# Side-chain chemistry at a nanobody–acetyltransferase interface

The site considered here asks a binder to satisfy several kinds of chemistry within a small area. Acidic side chains lie close to arginines, hydrophobic surface lies beside both, and loops expose backbone groups that need hydrogen-bonding partners. The target is a ribosomal-protein-alanine N-acetyltransferase from an Acetobacteraceae bacterium, possibly a single domain of it, and the binder is a nanobody of 126 residues. All structures here are models, and every effect on binding is predicted from them rather than measured.

Target sequence: MILKSEVEKEKRIMRPICMAHVPLLALIDEKCFASDLCWSADLFRSVLETGGWGEFLMLAEMPIGFYLCRSVAGETEILTLGILPEFQGKGLGKYLMESLFKGAKSYKAEEIFLEVEESNFAARRLYQNSGFKILGRRADYYGKGRDAFVMGFRPVWPE

Starting nanobody: QVQLVESGGGLVQAGGSLRLSCAASGRTFIINNMGWFRQAQGKEREFVATINWNNGDTYYTNSVKGRFTISRDDATNTVYLQMNSLKPEDTAIYYCAATQLRRYGYASDERLYLYWGQGTQVTVSS

Residues are numbered sequentially along each chain, without an antibody numbering scheme. The starting binder engages the target mainly through CDR3, assisted by CDR2. Each variant is built on and compared with the template, meaning the best design up to that point.

## CDR3 across the site

The L101I and Y106G variant is predicted to bind the target far worse. In the template, binder L101 rests against target W39 and L43, while binder Y106 lies over target R70, E77 and L79. Isoleucine moves the side-chain branch nearer the backbone, and glycine removes the ring altogether. The variant has no reliably modelled pose, and either swap could be responsible.

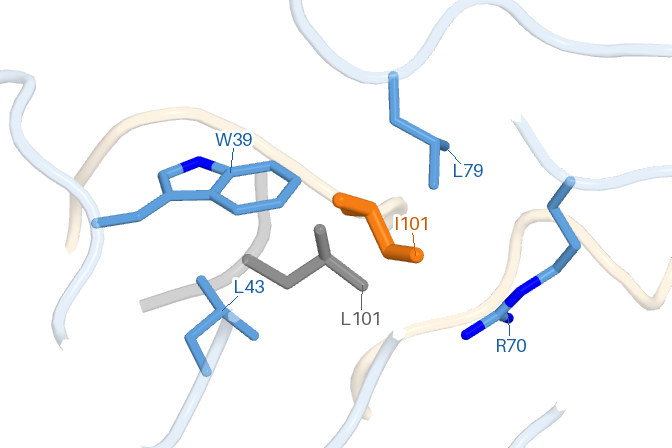
The L101I swap with target W39, L43, R70 and L79, showing the old side chain in gray, the new in orange and target residues in blue. These views use one predicted model apiece and draw its polar contacts as dashes; the discussion ignores those that don't recur across predictions.

For Q100M, R102L and R111Q together, predicted affinity declines steeply from the template. Binder Q100 hydrogen-bonds to target C38 and S40, binder R102 to the backbone of target D36 and Y141, and binder R111 touches target T50 while its backbone bonds to S46. Methionine and leucine cannot reproduce the side-chain bonds, which may be why the model finds no convincing placement, although no swap is isolated.

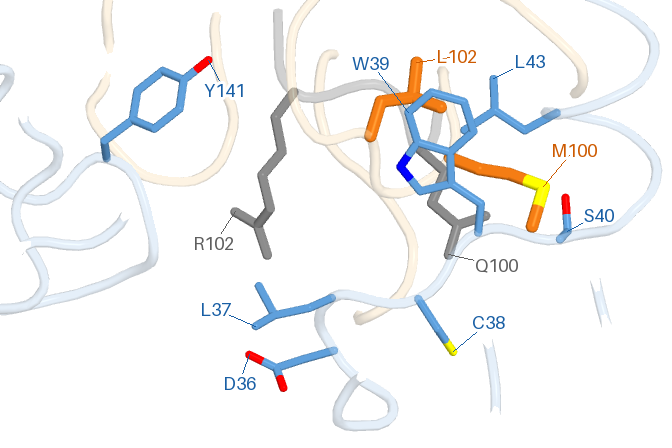
Q100M and R102L laid onto the template's pose, near target D36, C38, W39, S40 and Y141.

With R103T, Y106E and D109T, affinity for the target will probably fall sharply. Binder R103 forms salt bridges with target E77 and E115, and binder D109 forms one with target R70. The variant gives up these pairings and puts an acid at 106, where the ring lay against target E77. Its pose is uncertain, so the loss can be assigned only to the combination.

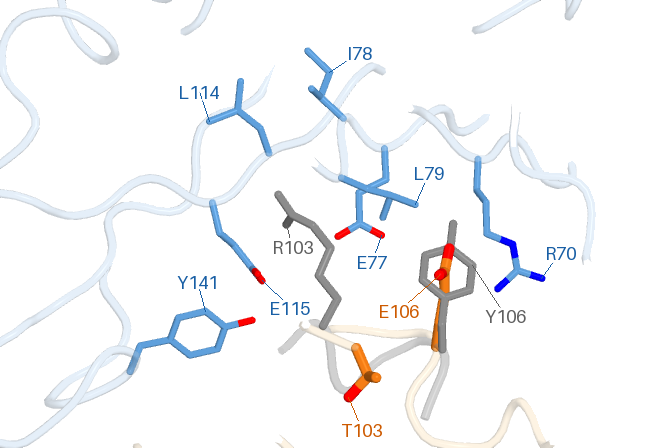
R103T and Y106E laid onto the template's pose, near target R70, E77, L79, E115 and Y141.

The R102P and Y104R variant is expected to bind much more weakly. Besides its side-chain bonds, binder R102 packs against target Y141 and Y142 and bonds to Y141 through its own backbone. Proline lacks both the reach and a backbone NH, while arginine at 104 replaces a ring that lay against target R138 with a like charge. Either could explain why no dependable pose emerges.

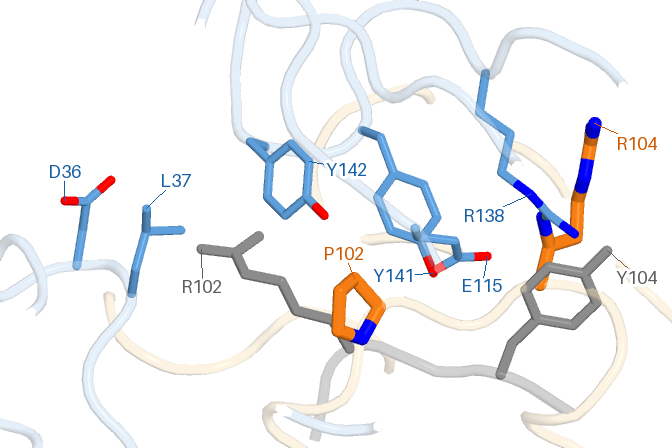
R102P and Y104R with target D36, E115, R138, Y141 and Y142.

## The strand surface and the periphery

For N54K, Y104P and G105R, predicted affinity improves on the template. Binder G105 had no stable contact, whereas R105 forms salt bridges with target E75 and E77 and leans on F113. Binder P104 keeps the contact with target R138 that tyrosine made. In CDR2, K54 loses the asparagine's hydrogen bond to the backbone of target Y141 and only grazes that loop. The new charge pairing is the likeliest source of the gain, though it is not tested alone. All three swaps enter the template.

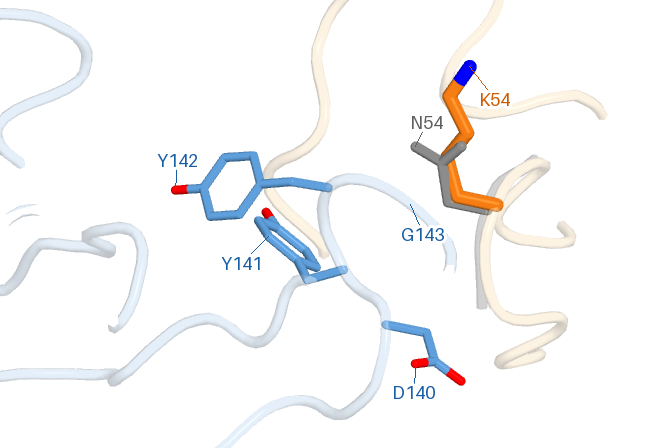
N54K beside target D140, Y141, Y142 and G143.

With L112Q, affinity will probably drop a long way. Binder L112 sits against S46 and V47 on a target helix, and with glutamine the model no longer places the nanobody reliably. Since this is the only swap, the position evidently matters, perhaps because a polar amide is a poor cover for the valine.

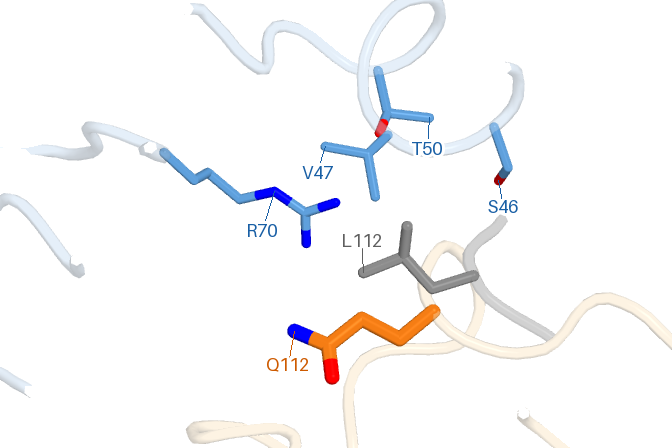
L112Q with target S46, V47, T50 and R70.

The F29D and Y59I variant is predicted to bind the target better. Binder position 29, in CDR1, has no lasting contact as either residue. Binder Y59, in CDR2, only brushes target R138, and isoleucine makes no stable contact. The contacts therefore do not explain the gain. Both swaps are carried forward.

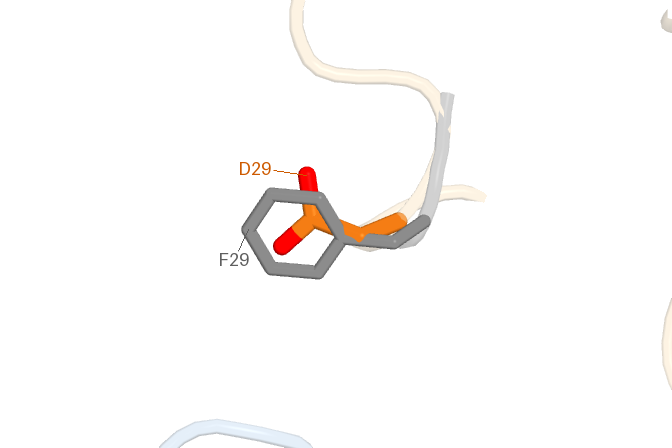
F29D, with no target residue near enough to be drawn.

For Y106D, computed affinity falls far below that of the template. Binder Y106 packs against target R70 and L79. Aspartate gains a salt bridge to R70 but gives up that packing and brings its negative charge close to target E77, while binder R103 loses a hydrogen bond to the backbone of target L79. A neutral ring appears to suit this patch of mixed charge better than an acid, a reading consistent with the earlier glycine and glutamate variants.

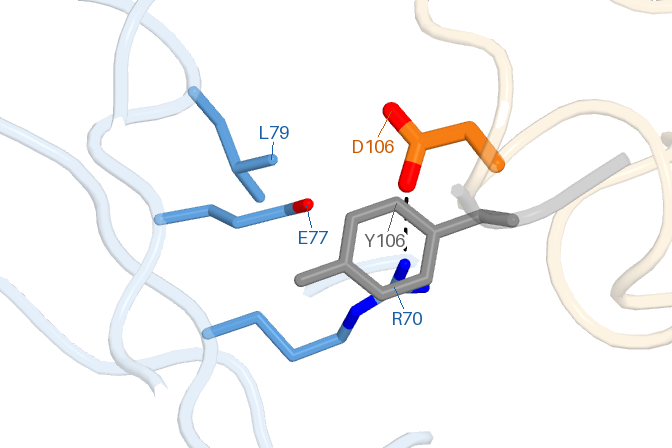
Y106D with target R70, E77 and L79.

With N55H and L112E, affinity is expected to decrease greatly. Binder N55 hydrogen-bonds to the backbone of target A139 and touches D140, a fit that a histidine ring may not reproduce. Glutamate at 112 places a charge where leucine covered target V47. No trustworthy pose results. Given the glutamine variant, L112E could be enough to explain this, which leaves the effect of N55H unknown.

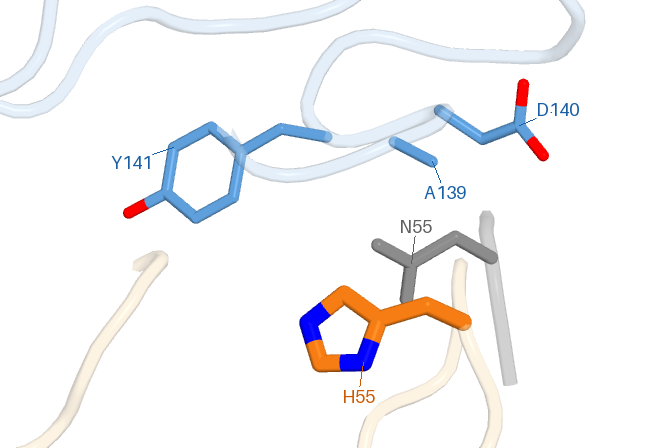
N55H beside target A139, D140 and Y141.

## The centre of the interface

The R103T variant is predicted to bind the target better. Binder R103 had salt bridges with target E77 and E115 and hydrogen bonds to the backbone of I78 and L79. Threonine gives these up, but it hydrogen-bonds to E77, packs against it, and bonds through its backbone to target Y141. Its neighbours also adjust: binder R105 and Y106 both pack against target E77, and Y106 bonds to the backbone of target R70, although binder K54 loses contact with target Y142.

With binder R105 already pairing with target E77, a second arginine may be unnecessary, and a smaller residue may let the loop settle closer. The same swap appeared earlier in a much weaker prediction, but alongside Y106E and D109T and without R105. Here it is retained in the template.

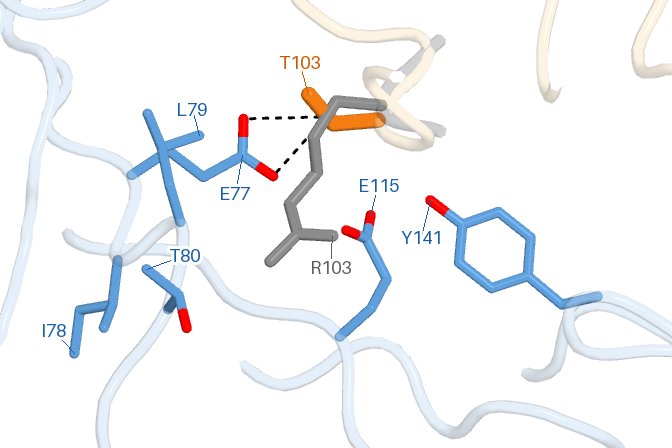
R103T with target E77, I78, L79, E115 and Y141.

For L101W, predicted affinity declines heavily from the template. Binder L101 fits against target W39 and L43. Tryptophan keeps W39 but trades L43 for V47 and L79, and binder K54 and L112 pick up contacts with target Y141 and S46, respectively. However, binder R105 and Y106 lose their packing on target E77, and Y106 loses its bond to the backbone of R70. The larger ring seems to reach new hydrophobic surface at the cost of unseating the rest of the loop.

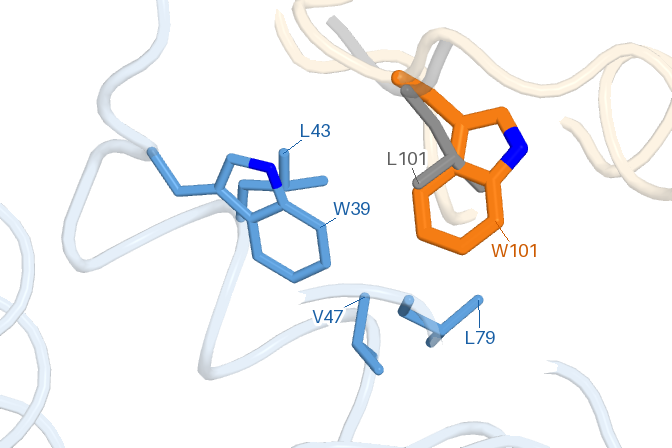
L101W with target W39, L43, V47 and L79.

With N52D, T99S and T103R, affinity will probably decrease markedly. Binder position 52 skims target Y141 as either residue, and S99 loses the threonine's faint contact with target L43. Arginine at 103 regains its salt bridge to target E77, but binder R102 loses its bond to the backbone of target D36 and its packing on Y142, and binder R105 no longer packs on E77. Crowding by the arginine is plausible, although the other swaps may contribute.

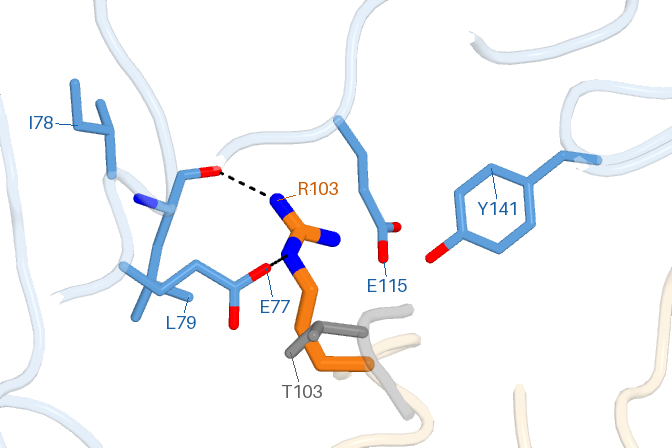
T103R with target E77, I78, L79, E115 and Y141.

The Q100R variant is modelled as a far poorer binder. Binder Q100 hydrogen-bonds to the backbone of target C38 and S40 and to the S40 side chain, while packing against W39 and L43. With arginine, no credible pose is found. Glutamine's amide both donates and accepts hydrogen bonds, whereas arginine is longer and its side chain only donates. Methionine, tried earlier in combination, would not supply this pattern either.

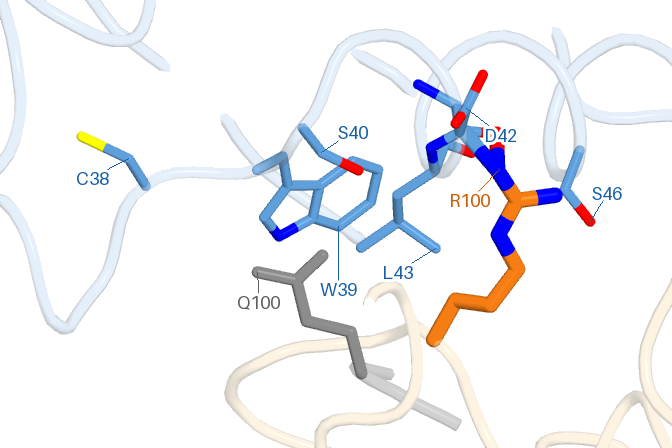
Q100R with target C38, W39, S40, D42, L43 and S46.

## The helical flank

For L112I, predicted affinity declines from the template. Binder L112 now packs against target V47 and R70, whereas isoleucine makes only glancing contact with S46. The two side chains have the same size and similar hydrophobicity, so shape appears to matter here as well: leucine branches farther from the backbone and may reach surface that its isomer misses.

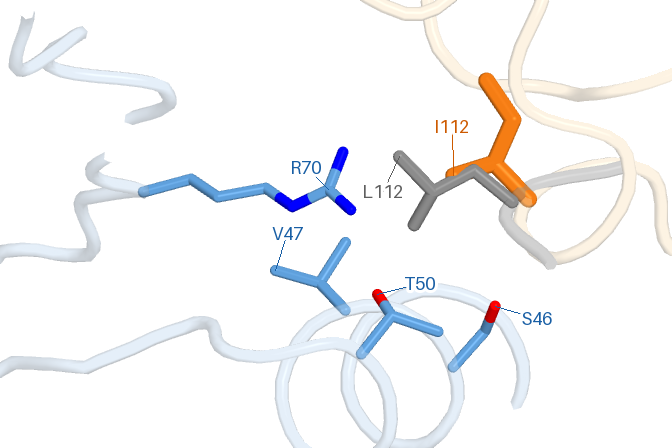
L112I with target S46, V47, T50 and R70.

With T103R and L112T, affinity will probably decrease. Binder R103 recovers its salt bridges with target E77 and E115, but binder R105 and Y106 lose their packing on E77, and Y106 loses its bond to the backbone of target R70. The shorter T112 only grazes target S46 and R70 and no longer covers V47. Both changes agree with earlier single swaps, but their shares of the loss cannot be separated.

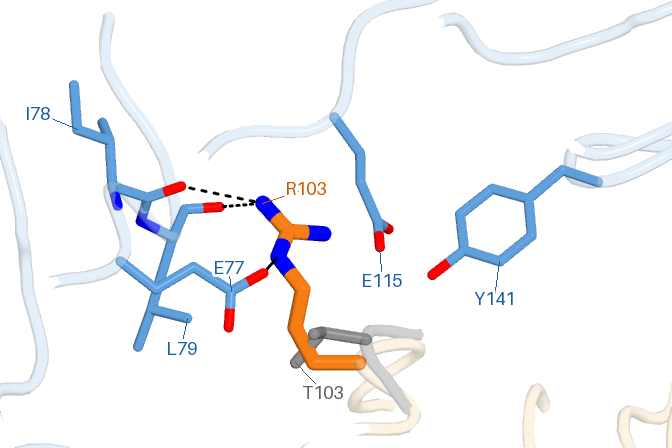
T103R with target E77, I78, L79, E115 and Y141.

## What the target wants from a binder

The best design overall is the template established by R103T. It carries F29D, N54K, Y59I, R103T, Y104P and G105R, and it is predicted to bind far better than the starting nanobody, with a confidently modelled interface.

Final nanobody: QVQLVESGGGLVQAGGSLRLSCAASGRTDIINNMGWFRQAQGKEREFVATINWKNGDTIYTNSVKGRFTISRDDATNTVYLQMNSLKPEDTAIYYCAATQLRTPRYASDERLYLYWGQGTQVTVSS

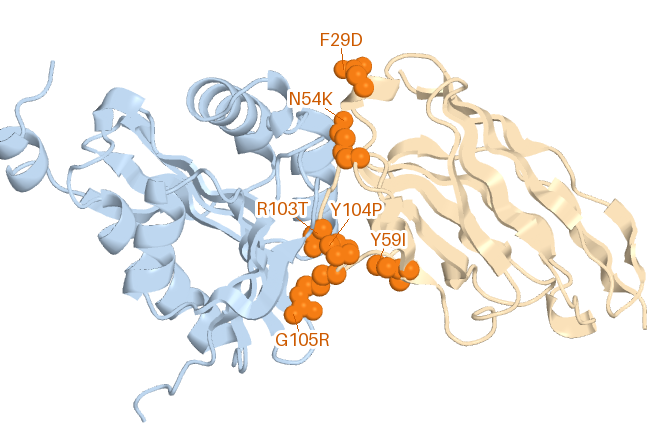
The final complex, with the target in pale blue, the binder in pale orange and side chains that differ from the start as orange spheres.

The predictions favor an interface carried by CDR3. Toward the target's helices and the loop between them, the binder is best served by glutamine at 100 for target C38 and S40, leucine at 101 for W39 and L43, and leucine at 112 for V47. Toward the strands, they favor a small polar threonine at 103 beside an arginine at 105, which pairs with target E75 and E77, and a neutral tyrosine ring at 106 across R70 and E77.

Other binder contacts persist without having been tested alone. R102 bonds to the backbone of target D36 and Y141, D109 pairs with target R70, N55 bonds to target A139, and P104 rests on target R138. Binder R111 and L114 complete the contact along the helix bearing target D42 to T50.

The models disfavor arginine at binder position 100, tryptophan at 101, an acid at 106, and polar or β-branched residues at 112, as well as arginine at 103 once R105 is present. At this site, an added salt bridge or hydrophobic contact is not expected to help if it costs the neighbouring residues their fit.